Q: What is the target, and where does the binder sit on it?

A: It is a Clostridium protein of the carbonic anhydrase/acetyltransferase isoleucine patch superfamily-like group, possibly a single domain. The site lies mainly along a helical stretch near its C-terminus. All structures and binding effects here are predictions rather than measurements, and they may be mistaken.

Q: The target sequence is: MIKGSEFKMKKIDKSCFIAKNVELIGEINIGYNTSIWDGVTIMSNTDTTIIGYNSNIQNDTIIYNDFGSPTIVGNDVTIGNNCAIHSCKINDNVLVEGNAVIKQGAEIGENTIVCAGSVIEKDNKIPSGVLCKGNPAKIVRKLTDKEIKSIKIVADHYIALADIYK

The starting design, an 81-residue minibinder, is: MKKEEILKYVDEIFLVIVRAEINGIDDDSIKKVKDIVKDFDPDDINDLRRFFKIIYAKAFDPEDKKDFKELLEKLLELVQK

Here is the predicted structure of the unmutated complex.
Amino acid sequence: MIKGSEFKMKKIDKSCFIAKNVELIGEINIGYNTSIWDGVTIMSNTDTTIIGYNSNIQNDTIIYNDFGSPTIVGNDVTIGNNCAIHSCKINDNVLVEGNAVIKQGAEIGENTIVCAGSVIEKDNKIPSGVLCKGNPAKIVRKLTDKEIKSIKIVADHYIALADIYK
Amino acid sequence: MKKEEILKYVDEIFLVIVRAEINGIDDDSIKKVKDIVKDFDPDDINDLRRFFKIIYAKAFDPEDKKDFKELLEKLLELVQK
């Protein structure tokens, strides 16, 4: 029995790595090779959280939702340390750097980097392929192909790192 | 040093290497790695290299593996005194 947490209805692929200090509450679906690291809390008692495959949720990040407003995290997504992820959609191959806040209703387009400490405002739609930064976050520029490739490389790194911990 | 401690530093150094692959090695990269490894003994450095070798062999294609290995060794060379 996981200390301090309760699993209600969860569909977590057996290939996933879930650190021992993780708290998972409510309806949560997690795809294969995804890793959830120490101190993460996912609170889905009011709606569903869906996390795709090959993704990683790093230390102390909090994911939560409001009634009627699910949280959807795509494939090959990295969410850095100490982020707050709230009833939003994060598309595939996105890197959310540490200490970022993504507010309710926000949508992050694929192949995008959200810089450390950024705040994505409620209902803001960030296009694909950009670097955004700030509080409130603004689009700074388009990403290069090398930067887009690096997002996948970071996601792959966490798959390999998780296998060492298993 | 315990496995879990070394692996946290592997993670931190990996992110420095990704940035260096994109932008080249800069003073900030050197400082970050130096701060991480300043209290490492030779066995800690060897363990660090071993974990990177395991991760690279498992996760990356040959071209990326070569680039990341070269960047790691260059950073370690620049910070070792």
């Amino acid at each position: 029995m996981i200390k301090g947490s309760e699993f209600k209805m969860k569909k977590i692929d057996k290939s996933c790595f879930i650190a021992k200090n993780v708290e998972l509450i409510g309806e949560i679906n997690i795809g294969y090779n995804t890793s959830i690291w120490d101190g993460v809390t996912i609170m889905s008692n009011t709606d569903t959280t869906i996390i795709g495959y090959n993704s990683n949720i790093q230390n102390d990040t909090i994911i939560y939702n409001d009634f009627g407003s699910p949280t959807i995290v795509g494939n090959d997504v990295t969410i850095g340390n100490n982020c707050a992820i709230h009833s939003c959609k994060i598309n595939d191959n996105v890197l959310v750097e540490g200490n970022a806040v993504i507010k309710q209703g926000a949508e992050i387009g694929e192949n995008t980097i959200v810089c450390a400490g950024s705040v994505i405002e409620k209902d803001n739609k960030i296009p694909s392929g950009v670097l955004c930064k700030g509080n409130p976050a603004k689009i700074v520029r388009k990403l290069t192909d090398k930067e887009i490739k690096s997002i996948k490389i970071v996601a792959d790194h966490y798959i390999a790192l998780a296998d060492i911990y298993k | 040093m315990k496995k879990e401690e070394i692996l946290k530093y592997v993670d931190e150094i990996f992110l420095v290497i990704v940035r260096a692959e994109i932008n080249g090695i800069d003073d900030d990269s050197i400082k970050k790695v130096k701060d991480i490894v300043k209290d490492f003994d030779p066995d800690d450095i060897n363990d660090l290299r071993r974990f990177f070798k395991i991760i690279y062999a498992k996760a990356f294609d040959p071209e990326d593996k070569k680039d990341f290995k070269e960047l790691l060794e260059k950073l370690l060379e620049l910070v070792q005194k």

Binder K58, in helix 3, forms a salt bridge with target D163. Does K58Q impair binding?

A: Yes, predicted binding is severely impaired, and the candidate has no reliable pose. Glutamine lacks the positive charge that pairs with D163, which probably contributes. The starting sequence remains the working design.

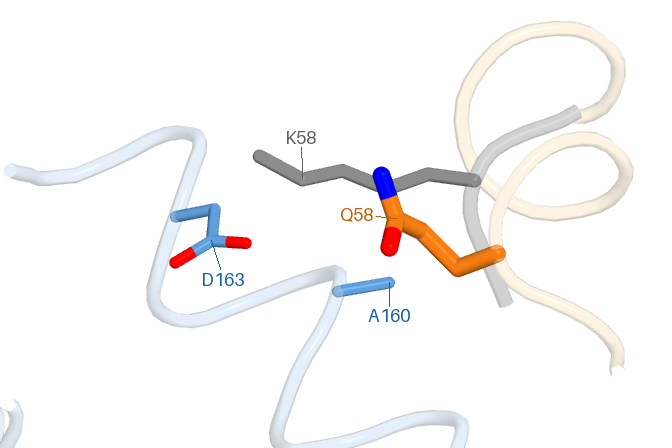
K58Q beside target A160 and D163, with the old side chain gray, the new one orange and target residues blue. Only one of the repeated predictions is pictured each time, with dashes for its possible hydrogen bonds; some don't hold up in repeat predictions, and the text doesn't count them.

Q: Binder F14, in helix 1, rests against target I153, V154 and H157. Is F14W, combined with K58N at that salt bridge, predicted to bind more strongly?

A: No, it appears to bind far more weakly, and its placement is uncertain. Tryptophan may be too bulky, and asparagine is short and uncharged, but their effects can't be separated.

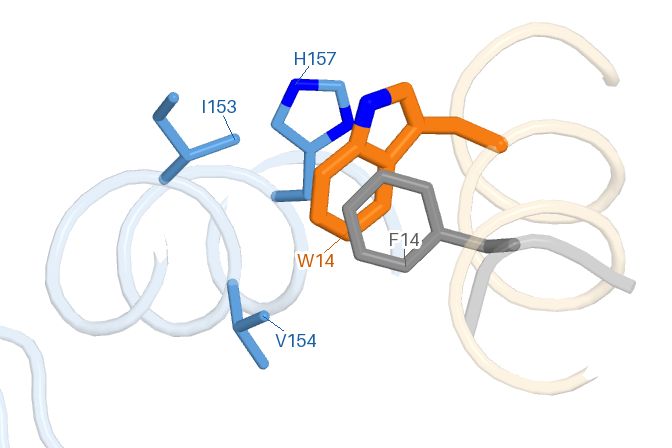
F14W with target I153, V154 and H157.

Q: Binder E4, in helix 1, grazes target Y165, while F60, in a binder loop, packs against target I153. Would you keep or drop E4K with F60L?

A: Keep it; predicted binding improves, and this becomes the working design. K4 still grazes Y165, and L60 still meets I153. Elsewhere, binder K3 loses its hydrogen bond to the target I164 backbone, F14 leaves target V154, and binder I22 leaves target K146. These contacts don't explain the gain, and neither substitution can take sole credit.

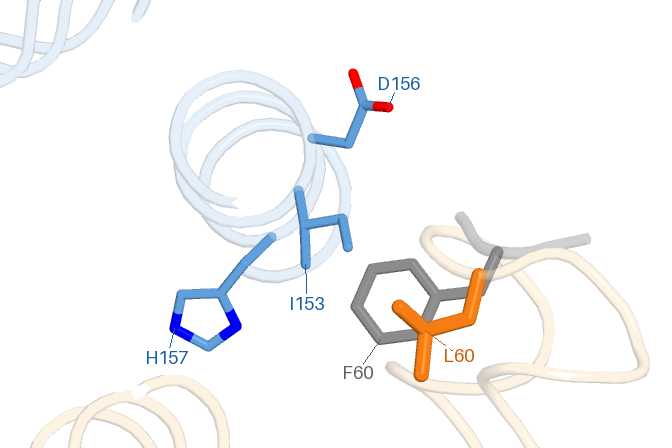
F60L with target I153, D156 and H157.

Q: Binder D11, in helix 1, hydrogen-bonds to target H157 and Y158 and touches L161. Binder D64, in helix 4, forms a salt bridge with target K149. Which way does D11I with D64W shift affinity?

A: Downward; affinity likely drops sharply. No dependable complex emerges. Hydrophobic side chains can't reproduce what those carboxylates do, so either loss could be responsible.

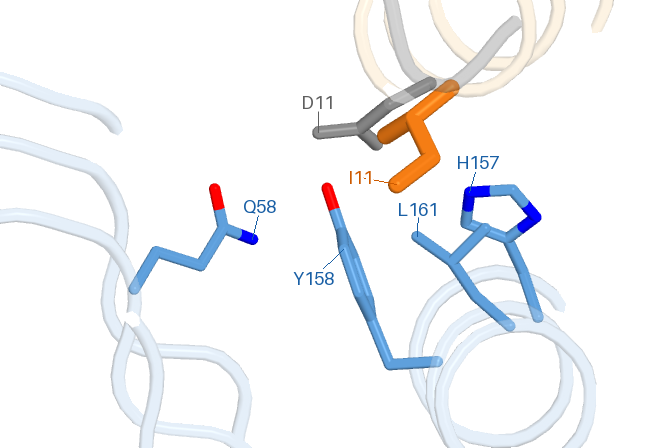
D11I overlaid on the earlier pose, near target H157, Y158 and L161.

Q: Binder L7, in helix 1, nestles against target L161, I164 and Y165, and F14 now touches target I153 and H157. Is L7E with F14V worth it?

A: Probably not; binding is predicted to fall steeply, with no clear docking position. Glutamate would put a charge against a hydrophobic patch, and valine offers less surface than phenylalanine. Both could hurt.

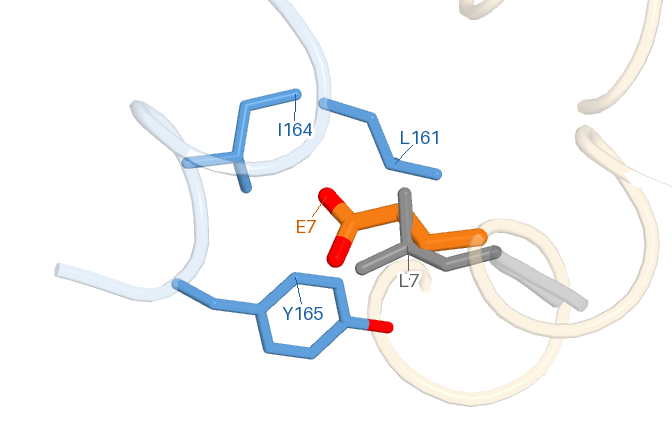
L7E with target L161, I164 and Y165.

Q: In binder helix 3, I54 contacts target I164, and I55 contacts target H157, A160 and I164. Does I54V with I55T impair binding?

A: No, predicted binding is left about intact. Both smaller side chains now only brush those partners, which suggests that close packing here is dispensable. Neither substitution is carried forward.

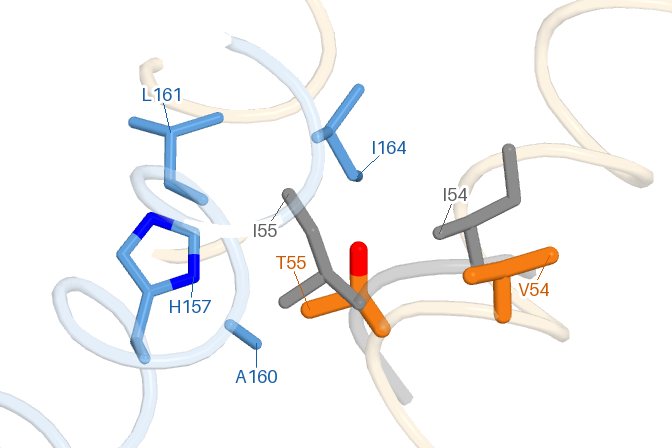
I54V and I55T with target H157, A160, L161 and I164.

Q: Binder I22, in helix 1, lies against target E147 and S150. Is the I22L candidate predicted to bind more strongly?

A: Yes, it appears to, and I22L joins the working design. L22 retains both contacts and also reaches target K146. Leucine branches farther from the backbone than isoleucine, which may suit the hydrocarbon stem of that lysine.

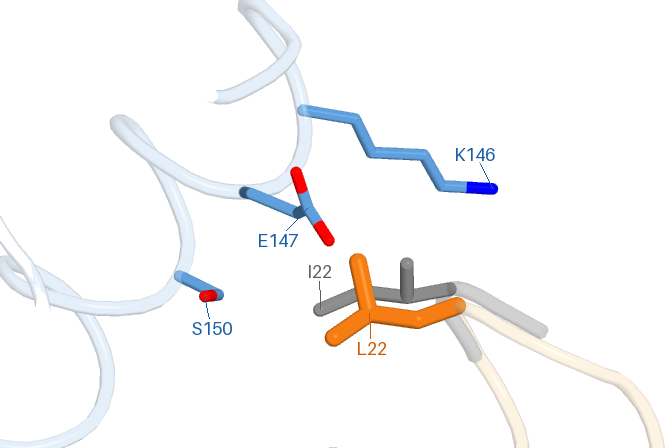
I22L with target K146, E147 and S150.

Q: Binder E21, in helix 1, holds target K146 through a salt bridge and a backbone hydrogen bond. F14 still covers target I153 and H157. Keep or drop F14A with E21I?

A: Drop it; modelled binding suffers badly, and the binder can't be placed with confidence. Alanine removes the ring and isoleucine removes the charge, either of which might cause the decline.

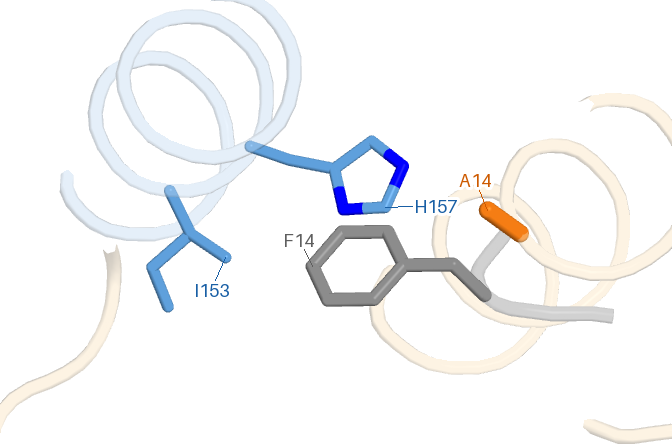
F14A with target I153 and H157.

Q: Binder F68, in helix 4, shares target I153 with F14. In which direction does F14E with F68A move affinity?

A: Downward; a large drop is expected. No trustworthy pose remains. Taking both aromatic rings away from I153, and putting a charge beside it, plausibly dismantles a hydrophobic cluster.

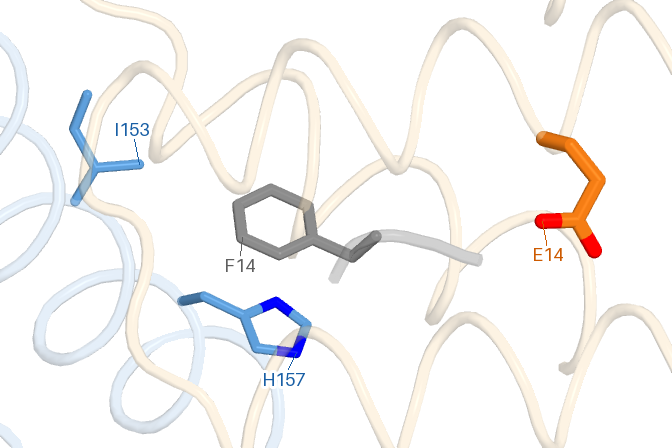
F14E overlaid on the earlier pose, near target I153 and H157.

Q: I'm thinking about K3R in binder helix 1, where the lysine currently has no lasting target contact. Worth it?

A: Probably not; binding is predicted to fall. Arginine preserves the charge and likewise finds no steady partner, so the contacts offer no explanation.

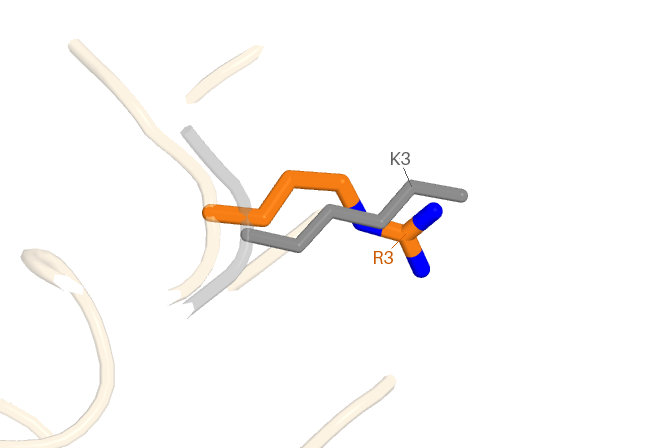
K3R, with no target residue close enough to draw.

Q: Binder E21 pairs with target K146, and F68 leans on target I153. Does E21Y with F68Y impair binding?

A: No, computed binding stays about the same. Y21 keeps the backbone hydrogen bond and packs against K146, perhaps compensating for the lost salt bridge. Y68 still presents a ring to I153. The working design is unchanged.

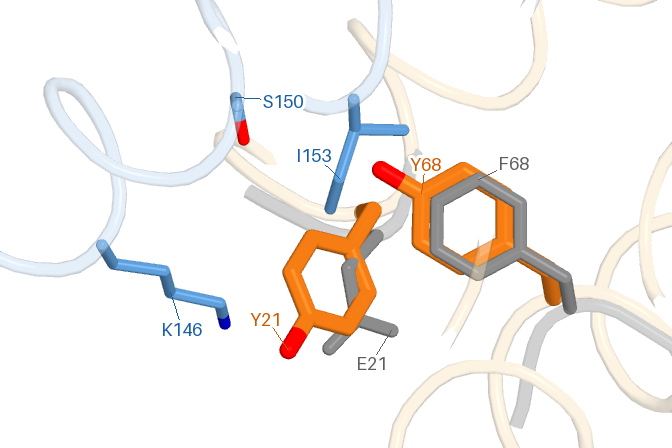
E21Y and F68Y with target K146, S150 and I153.

Q: Binder L71, in helix 4, makes no consistent contact with the target. Is L71A predicted to strengthen binding?

A: No, it appears to weaken it greatly. A71 has no steady target partner either, but binder E21 loses its salt bridge to K146, and F68 loses its packing against I153. The leucine may support the binder's fold and thereby position those residues.

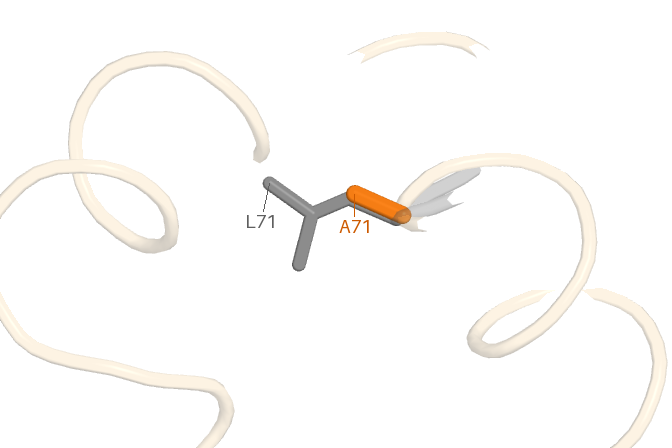
L71A, with no target residue within drawing range.

Q: In the present working design, binder K58 touches target A160 and forms a salt bridge with D163. Would you keep or drop K58Q in this background?

A: Drop it; predicted binding suffers, though less drastically than in the starting design. Q58 stays against A160 and hydrogen-bonds to D163. That neutral bond seems an incomplete replacement for the charge pair.

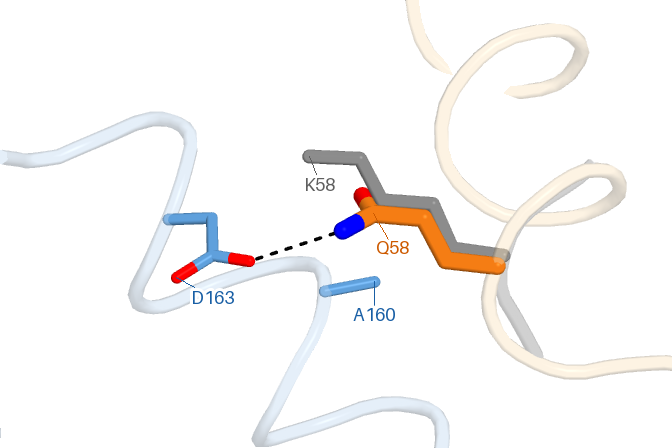
K58Q with target A160 and D163.

Q: Binder S29, in helix 2, has no regular target partner, while F51, in helix 3, sits against target I164. Predict the direction for S29Y with F51Y.

A: Upward; affinity likely rises, and both enter the working design. Y51 preserves the aromatic contact with I164, and Y29 makes no steady target contact. The contacts reveal neither why the pair helps nor which substitution matters.

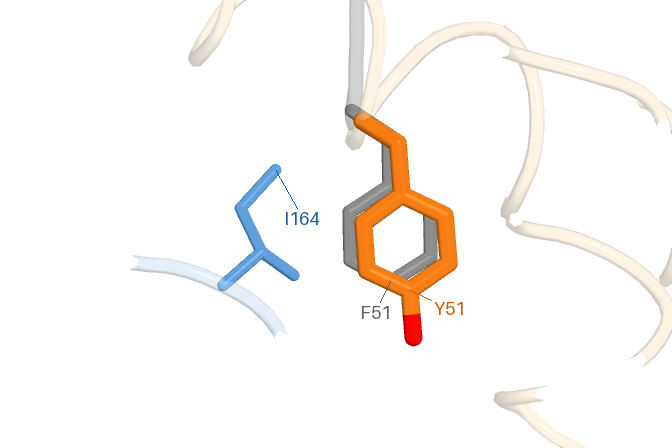
F51Y with target I164.

Q: What about L48M in binder helix 3? The leucine doesn't consistently touch the target. Is it worthwhile?

A: Probably not; a large fall in binding is predicted, and the bound arrangement becomes uncertain. Flexible methionine might disturb the binder's internal packing, though no target contact accounts for the result.

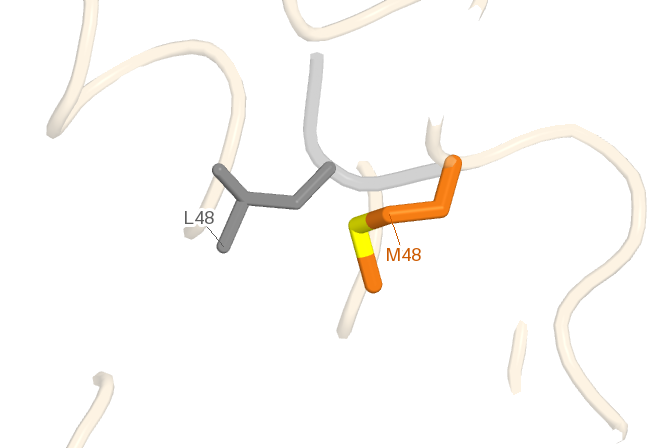
L48M overlaid on the earlier pose, with no target residue close enough to draw.

Q: Binder R50, also in helix 3, lacks a stable target contact, and K58 still engages target A160 and D163. Does R50G with K58Q impair binding?

A: Yes, predicted binding is heavily impaired, with no convincing pose. K58Q is already unfavorable alone, and glycine may add to the damage by loosening the helix.

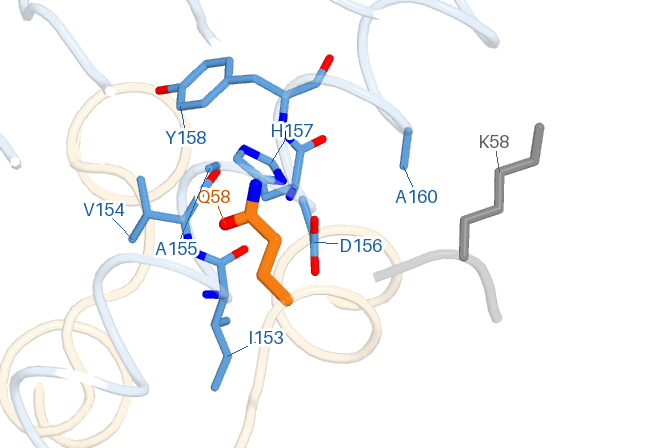
K58Q overlaid on the earlier pose, with target residues including D156, H157 and A160.

Q: Binder F14 lies across target I153 and H157, and binder D64 pairs with target K149. Is F14Y with D64E predicted to bind more strongly?

A: No, it appears to bind much more weakly, and its position is unresolved. Both substitutions are conservative, yet the added hydroxyl may fit poorly, or the longer acid may misalign the salt bridge.

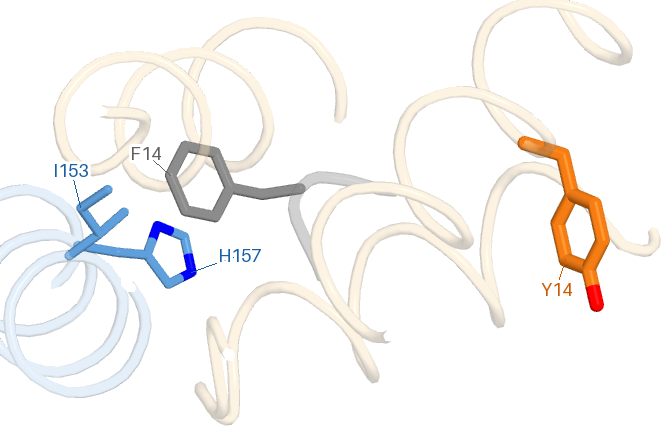
F14Y overlaid on the earlier pose, near target I153 and H157.

Q: Binder K3 now touches target I164 again and hydrogen-bonds to its backbone. N23, also in binder helix 1, has no persistent target contact. Keep or drop K3R with N23T?

A: Drop it; computed binding suffers greatly. Neither new residue holds on to the target, although binder I55 gains contact with target H157. Losing the lysine's hydrogen bond may matter, but K3R also hurts when that bond is absent, and N23T could contribute.

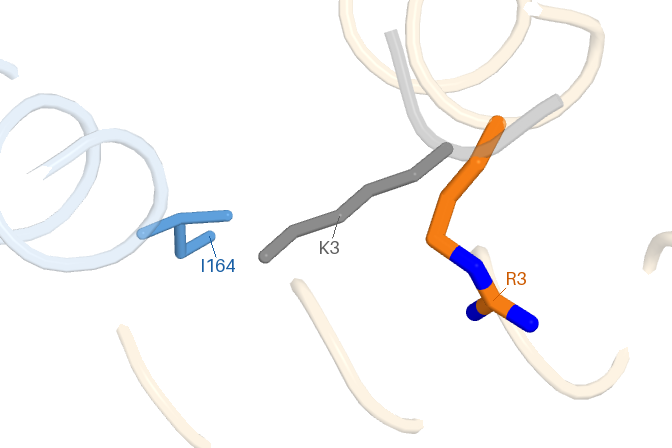
K3R with target I164.

Q: Which design comes out best overall?

A: The working design carrying E4K, I22L, S29Y, F51Y and F60L. It is predicted to bind far better than the start, with a confidently modelled interface.

Its sequence is: MKKKEILKYVDEIFLVIVRAELNGIDDDYIKKVKDIVKDFDPDDINDLRRYFKIIYAKALDPEDKKDFKELLEKLLELVQK

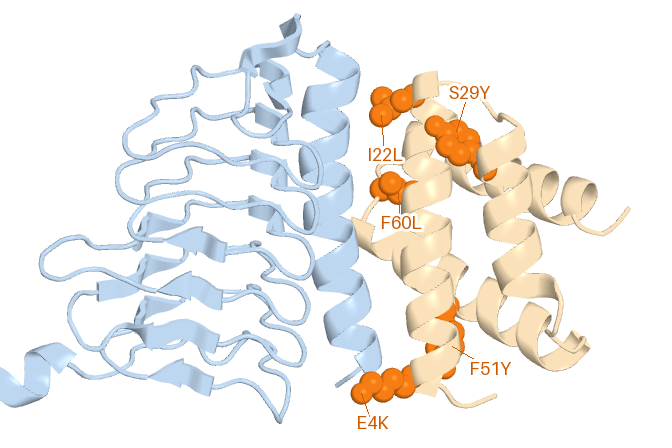
The final complex, with the target pale blue, the binder pale orange and side chains that differ from the start as orange spheres.

Q: So what does this target want from a binder?

A: The predictions favor hydrophobic coverage of its helical face, flanked by charge pairs. Binder L7, Y51, I54 and I55 gather around target I164. Binder F14, L60 and F68 surround target I153, while binder L15 and V18 cover target V154. Leucine at binder position 22, against target K146, E147 and S150, is the only gain traced to a single substitution.

Among polar contacts, they favor lysine at binder position 58, opposite target D163. The best design also has binder D11 hydrogen-bonding to target H157 and Y158, binder D61 and D64 pairing with target K149, and binder E21 pairing with target K146. Smaller side chains at binder positions 54 and 55 are tolerated together, as are tyrosines at 21 and 68.

The predictions disfavor neutralizing binder K58, placing arginine at position 3, and making L48M or L71A, even though those leucines have no steady target contact. Every candidate that replaces binder L7, D11, F14 or D64 also fares far worse. Each of those carries two substitutions, so individual blame is uncertain, but the cautious choice is to preserve the leucine, the phenylalanine and both aspartates.